We began with a helical minibinder of 75 residues, which lay with its second and third helices against a DUF2591 domain-containing protein from an unclassified Mesorhizobium.

Here is the target sequence: MKTALEIVEGMIELFDSPEKWVRDDFAYNAKGYTVTPTSPTAICWCLQGAADRIAGELIFSDDDFATERWDLRQEIKDAFEAELKPQGYVGMVHFNDDENVRFEDIVRVCERVVERLREKAA

And here is the starting design: MKKAEEIYDEAVEDIRKILKEVDKDNPELAKKLIAFKIRIYRKKLVKSVDKEAYDKMDELLKTARDLFEEFEASN

A model of the two together, with the target as the first chain:
């Protein structure tokens, strides 16, 4: 199973162009329908959907309060919130779906989270 | 967004009632009933058109987990 650091590093690689990022749902297919983030037909993701895609599991999108992946989910969520709350966002979804947030901002926060997670691991 | 906090509060109250009423020897039933309530309240949160609704859903999941762990620990 991938670590939080490995997942966020993979999210940066996944977000190689603005077309890979979306607001308002976890993932969409080429026809514009919502799909699970791990679907082979998914072509774009929000922040939480991208984490699920890279993890290969639904750590954010399945609403399972009893999941064994809870610690991983919270580790990623907490790392993003540490970067986002000082900017006035309540969390990942608020930031991702804010009309003033651009693709470049999405990539930048992922890079800041990687730096944070690397420092914590050192 | 006035509704997201109220929806959250109602969901937590329902979860607490489930955990009070379900036999402590049957945690799988409690889990199923809580999951059912979460599904109902997620639907309400999504309809609230409150940008914070997803963050309230995350909060509800955490609270449900904390309450369920307390329930299990009391066995």

Much of the interface gathered around the target's Phe65, which was surrounded by the binder's Lys31, Ile34 and Ile38 on helix 2 and Leu61, Ala64 and Phe68 on helix 3. Further along, binder Tyr54 rested on target Val93, while binder Arg42 and Asp58 formed salt bridges with target Asp63 and Arg73, respectively.

Every structure here was computed, and every effect came from comparing predicted interfaces, with nothing measured. Each variant was built on the best design so far, which I'll call the template.

## Variant 1

For I38L with R65F, the call was weaker predicted binding. Binder Ile38 had leaned on the target's Phe65, while binder Arg65 had hydrogen-bonded to the target backbone at Phe65 and Thr67. A phenylalanine side chain cannot make such bonds, which may have mattered, but the variant had no reliable placement to inspect.

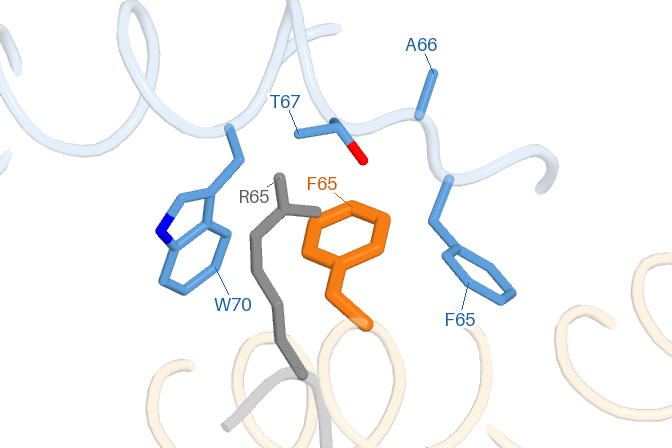
R65F, with the old side chain in gray, the new one in orange, and target Phe65, Ala66, Thr67 and Trp70 in blue. Dashes in these pictures mark polar contacts in a single prediction; some don't hold up in repeat predictions, and the text doesn't count them.

## Variant 2

After I38A and R65V, the binder was predicted to hold the target more loosely than the template did. Its position was uncertain. Both substitutions shortened side chains, so I suspect they left the target's Phe65 and Trp70 less covered, besides giving up the arginine's hydrogen bonds.

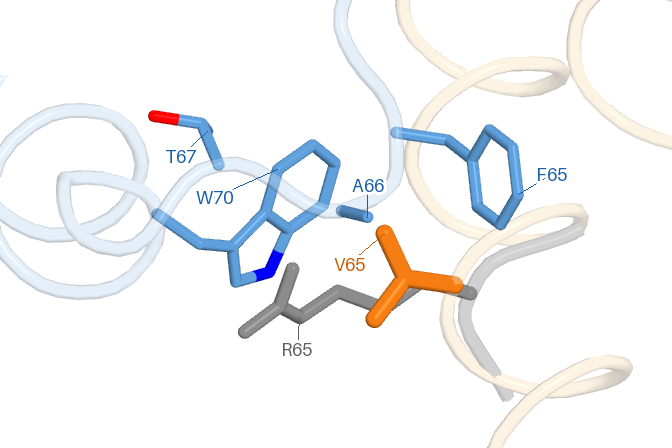
R65V near target Phe65 and Trp70, with the variant laid onto the template's pose.

## Variant 3

The prediction was that D55H with L61Y weakened binding. Binder Asp55 had only grazed target Val90, whereas binder Leu61 had nestled among target Asp63, Phe65 and Trp70. No dependable pose emerged, but a rigid ring may have fitted that space poorly.

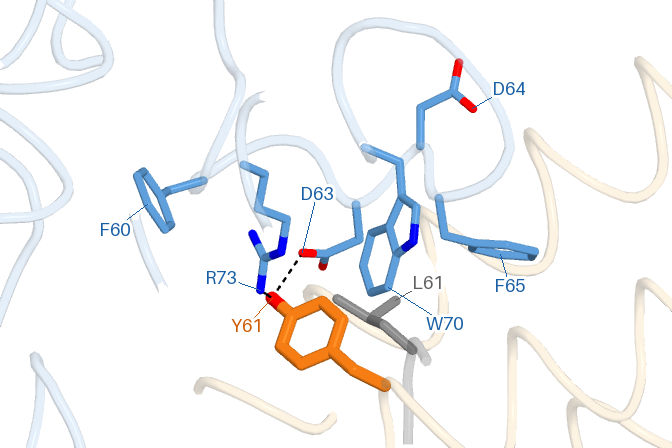
L61Y among target Asp63, Phe65 and Trp70.

## Variant 4

The expected effect of V46K and F68Y on affinity was strongly beneficial, and this became the template. On helix 2, Val46 had made no lasting contact, but lysine reached the target's Asp24 and Asp97 and formed salt bridges. Binder Tyr68 kept the old ring's contact with target Phe65 and added target Ala66. Both the charge pairing and the wider packing plausibly helped, though I cannot separate them.

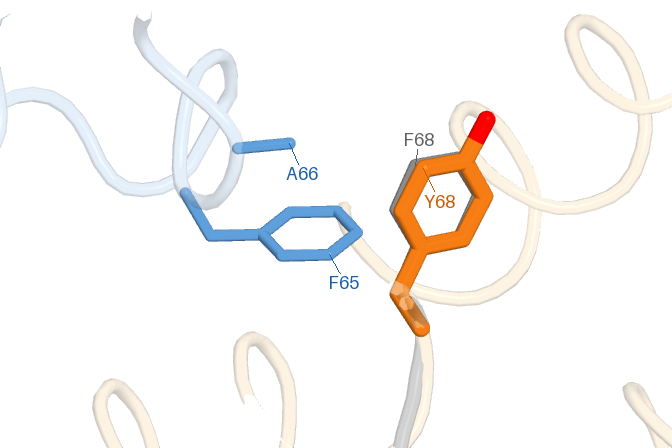
F68Y beside target Phe65 and Ala66, with the old binder laid onto the new pose.

## Variant 5

For V49K, Y54E and R65K, the computed verdict was far worse. Binder Tyr54 had covered target Val90, Val93 and His94. Glutamate found new hydrogen bonds, including to target Gln48, but brought its negative charge close to target Glu81. Binder Lys65 lost the arginine's backbone bonds and only brushed target Phe65, while the binder's loop position 49 stayed out of steady contact.

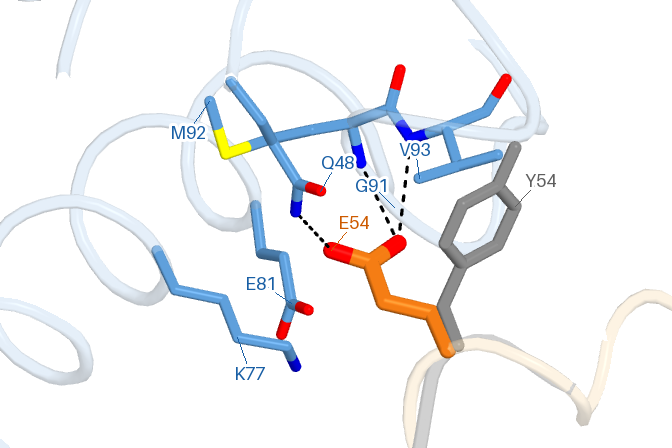
Y54E near target Gln48, Glu81 and Val93, with the old binder laid onto the new pose.

## Variant 6

With K31Q and L61H, the modelled grip was far looser than the template's. Both original residues had pressed against target Phe65, and the leucine also against target Trp70. Disturbing that enclosure is a reasonable explanation, although the new complex was too uncertain to confirm it.

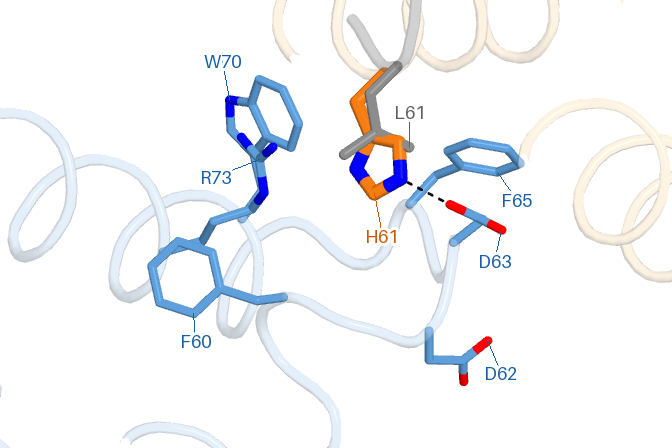
L61H near target Phe65, Trp70 and Arg73.

## Variant 7

D25K with R65H was expected to weaken binding greatly. Binder position 25, on helix 1, made no steady contact either way. Histidine kept the bond to the backbone of target Phe65 and gained one to Trp70, but lost the target's Thr67 and Ala66. Binder Asp58 also came near target Glu81, which may have added repulsion.

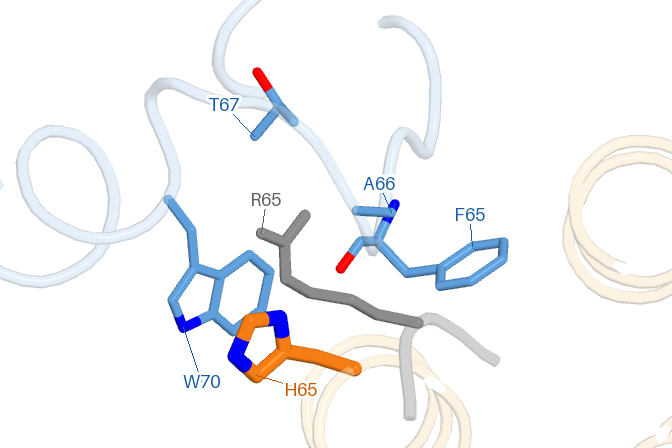
R65H with target Phe65, Ala66, Thr67 and Trp70.

## Variant 8

The predicted effect of K44L, K46I and R65H on affinity was severely detrimental. Binder Lys44 had no regular partner, but isoleucine at 46 could not keep the salt bridges to target Asp24 and Asp97. That loss seems a likely contributor, though binder Arg65 changed too and the pose was unresolved.

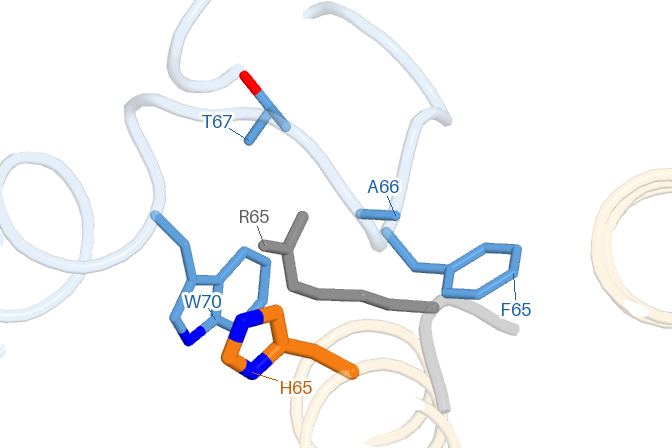
R65H beside target Phe65, Thr67 and Trp70.

## Variant 9

For K31E, R39K and Y54D, the prediction came back far worse, with no trustworthy placement. Binder Lys31 had touched target Phe65, and binder Arg39 had paired with target Asp63. The small, charged aspartate at 54 was probably a poor replacement for a ring lying across target Val90, Val93 and His94.

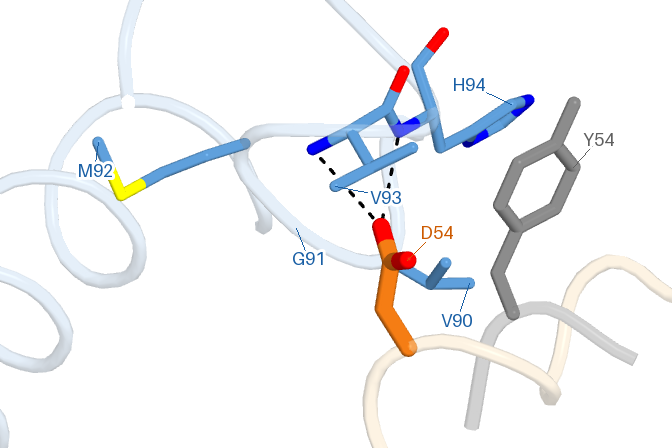
Y54D near target Val90, Val93 and His94.

## Variant 10

After Y54V, A64T and R65Q, the binder was expected to hold on far more loosely than the template. Helix 3 lost its ring over target Val93 and its backbone-bonding arginine, and gained a branched side chain where alanine had met target Phe65. Any of these could have hurt, and no clear pose distinguished them.

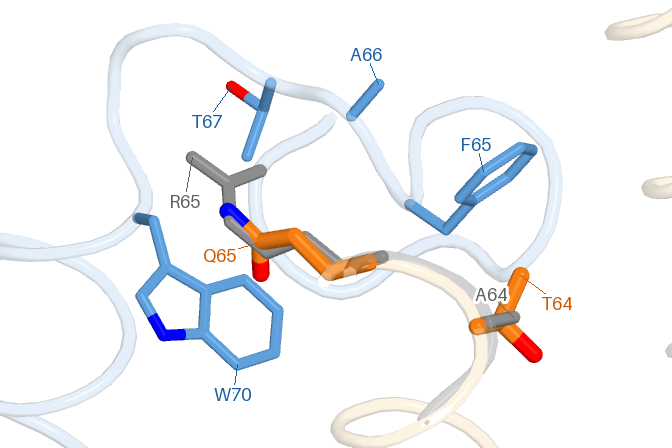
R65Q and A64T near target Phe65 and Trp70, with the variant laid onto the template's pose.

## Variant 11

The calculation suggested that A53G with R65H weakened binding. Histidine again kept the target's Phe65 backbone and Trp70 while losing Thr67 and Ala66. Binder position 53 had no stable contact before or after, but glycine tends to destabilize helices, so it may have shared the blame.

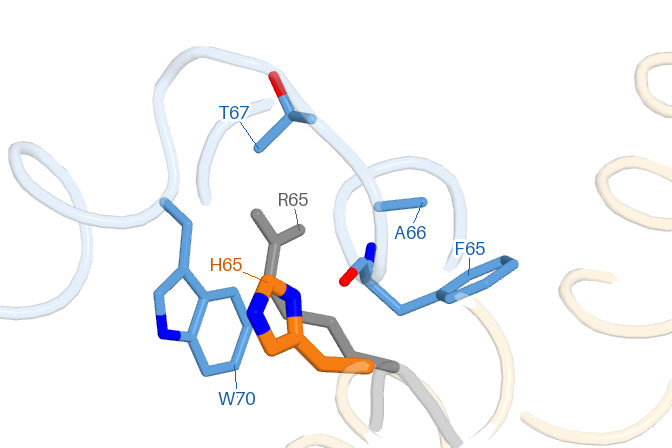
R65H alongside target Phe65, Ala66 and Trp70.

## Variant 12

The computed effect of L61K and R65H on affinity was beneficial, and both were carried forward. Binder Leu61 had rested on target Phe65 and Trp70. Lysine instead hydrogen-bonded to the backbone of target Phe60 and formed a salt bridge with target Asp64, while binder His65 lay against target Phe65 and Trp70 and kept a backbone bond.

There were apparent costs: the lysine sat near the positive target Arg73, and binder Asp58 lost its bridge to that residue. Since R65H had previously appeared only in losing variants, I infer that the lysine, or the pairing, made the difference.

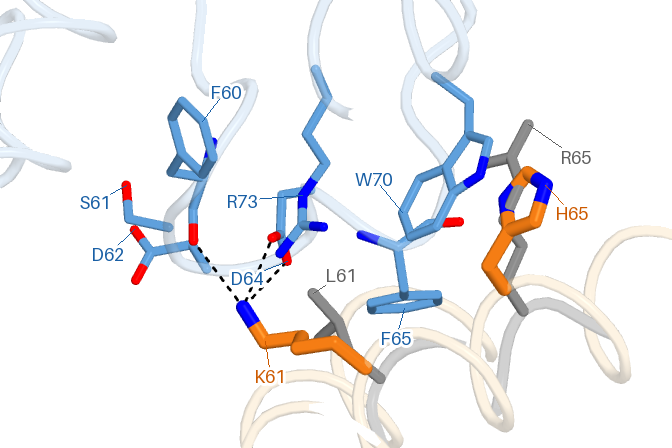
L61K and R65H among target Phe60, Asp64, Phe65, Trp70 and Arg73.

## Variant 13

For R16E with A53L, the call was much weaker predicted binding. Neither original residue, on helices 1 and 3 respectively, had steadily touched the target, and the variant could not be placed reliably. The contacts did not explain this result.

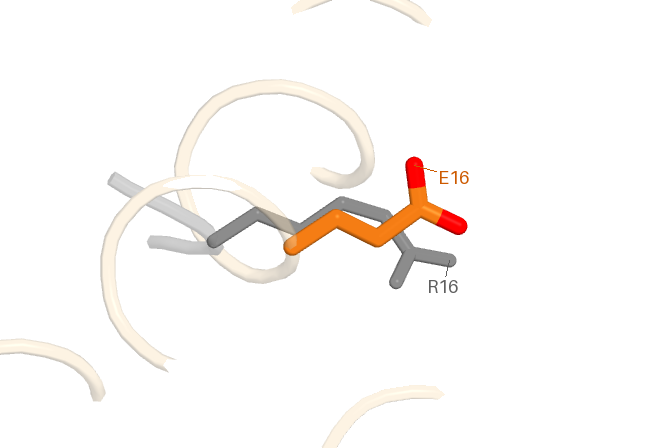
R16E, with no target residue close enough to draw.

## Variant 14

After K3T, D23A and E72K, the modelled hold was tighter, and this became the template. Binder positions 3 and 23 stayed off the interface, binder Lys72 only skimmed target Glu68, and binder Ala35 lost contact with target Asp63. Reversing a negative charge near that glutamate may have helped, but the contacts offered little explanation.

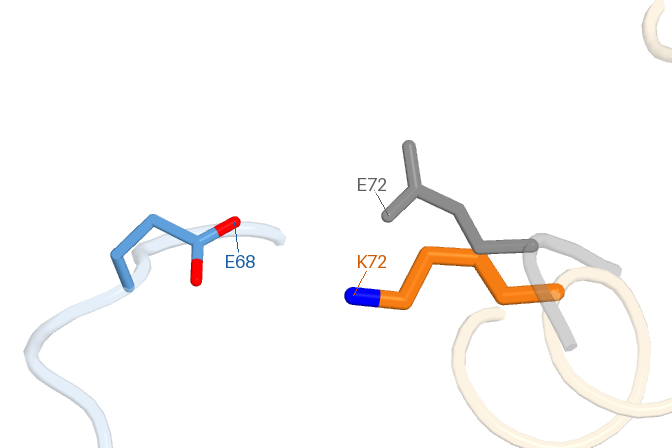
E72K near target Glu68.

## Variant 15

The prediction was that M57I with H65N sharply weakened binding. Binder position 57 remained at the fringe of target Val93. Asparagine still touched target Phe65 and Trp70 but lacked histidine's backbone bond. Elsewhere, binder Lys46 and Asp58 lost their bridges to target Asp24 and Lys77, and new bridges from binder Arg39 and Arg42 apparently did not compensate.

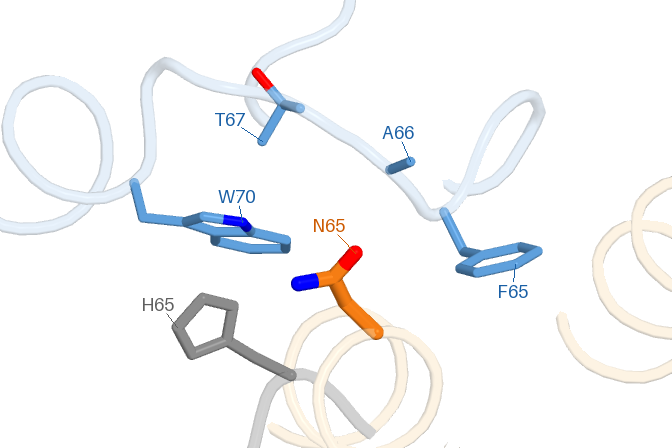
H65N beside target Phe65 and Trp70.

## Variant 16

The expected effect of A35N, K62M and H65F on affinity was very damaging. Binder Ala35 had sat against target Asp62, and binder Lys62 had hardly reached target Trp70. With the pose in doubt, I can only suggest crowding at 35, or phenylalanine's inability to hydrogen-bond to the target backbone.

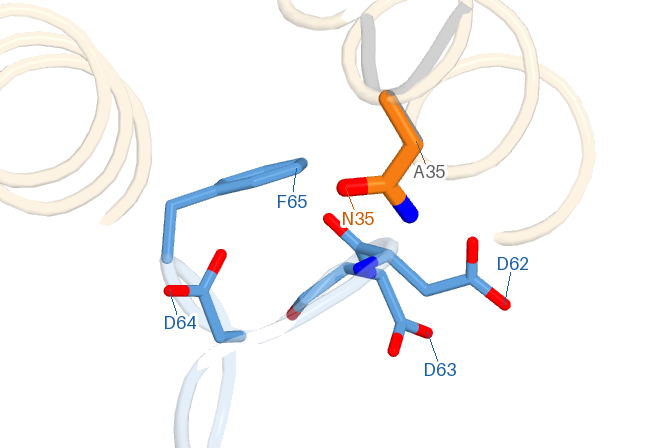
A35N near target Asp62 and Asp63, with the variant laid onto the template's pose.

## Variant 17

For K46H with A64K, the computed verdict was much worse, and no convincing arrangement appeared. Histidine, shorter and mostly neutral, would be a poor substitute for lysine between target Asp24 and Asp97. A long, charged side chain may also have crowded target Phe65 where binder Ala64 had fitted.

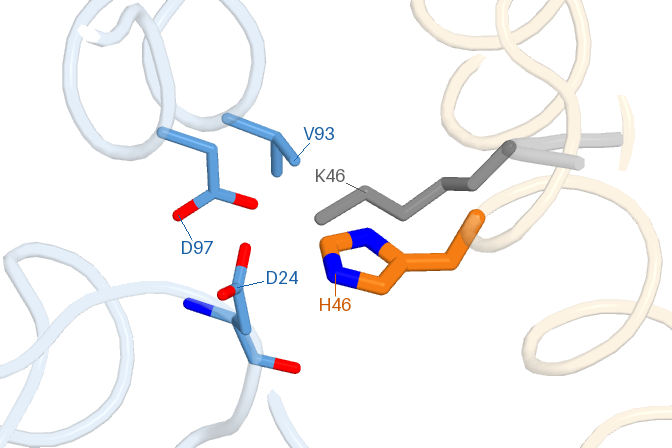
K46H near target Asp24, Val93 and Asp97.

## Variant 18

After I34K and R42Y, the predicted grip was far looser than the template's. Binder Ile34 had helped enclose target Phe65, whereas binder Arg42 by now only brushed target Phe26 and Val93. Putting charge into that hydrophobic enclosure was my main suspect, though the binder's placement was uncertain.

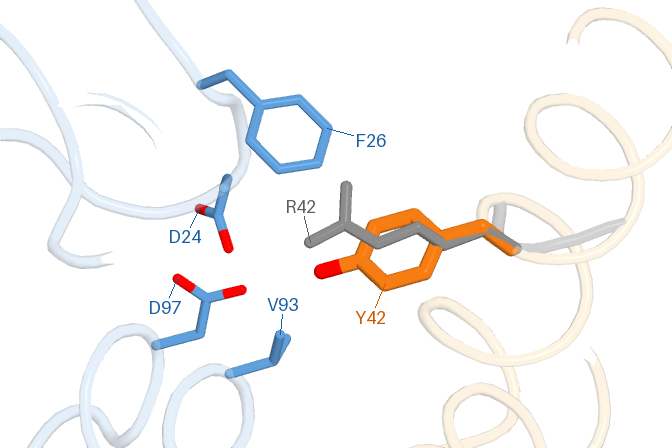
R42Y near target Phe26 and Val93, with the variant laid onto the template's pose.

## Variant 19

V49K with Y68W was predicted to strengthen binding, and both were kept. Tryptophan met target Phe65 and Ala66 as tyrosine had, perhaps covering them more fully. Binder Lys49 found no steady partner, but nearby Lys46 and Lys51 gained hydrogen bonds to the target backbone at Asp24 and Gly88. Either substitution could have contributed.

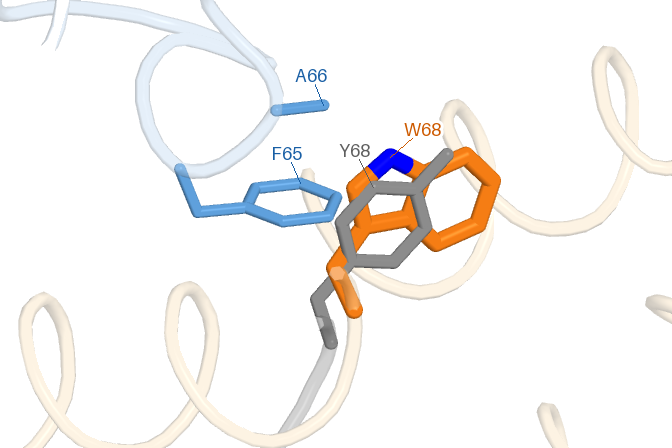
Y68W against target Phe65 and Ala66.

## The resulting design

Variant 19 was the best overall, with far better predicted binding than the start. It carried K3T, D23A, V46K, V49K, L61K, R65H, F68W and E72K.

Here is its sequence: MKTAEEIYDEAVEDIRKILKEVAKDNPELAKKLIAFKIRIYRKKLKKSKDKEAYDKMDELKKTAHDLWEEFKASN

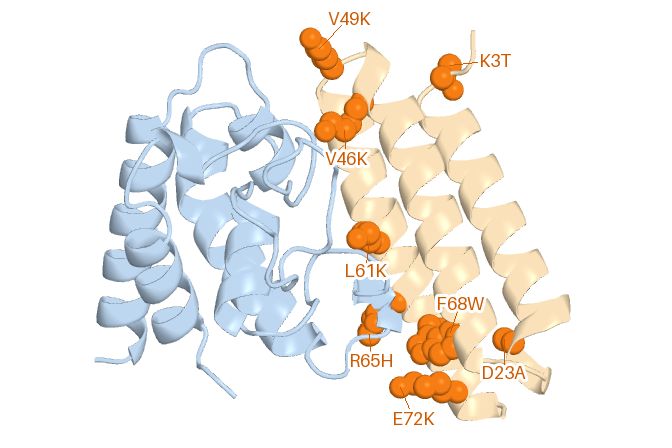
The whole final complex, with the target pale blue, the binder pale orange, and side chains that differ from the start as orange spheres.

So what did this target want? The predictions favored a snug enclosure for its Phe65, built from the binder's Lys31, hydrophobic Ile34 and Ile38, small Ala64 and a large aromatic at 68. At binder position 65, they favored a side chain that could both hydrogen-bond to the target backbone and lie on target Trp70: arginine, or histidine when accompanied by Lys61. Binder Tyr54 covered a separate patch at target Val90, Val93 and His94.

Around that packing, the predictions favored positive side chains facing the target's acids. Binder Lys46 paired with target Asp24 and Asp97, Arg39 with target Asp25 and Asp62, Lys61 with target Asp64, and Lys72 with target Glu68.

Because substitutions always came in groups, the warnings are inferences. The predictions went against variants that removed the positive charge at binder position 46, replaced the ring at 54 with a small or acidic residue, put a ring at 61, placed lysine at 34 or 64, or gave up the hydrogen bond from 65 to the target backbone.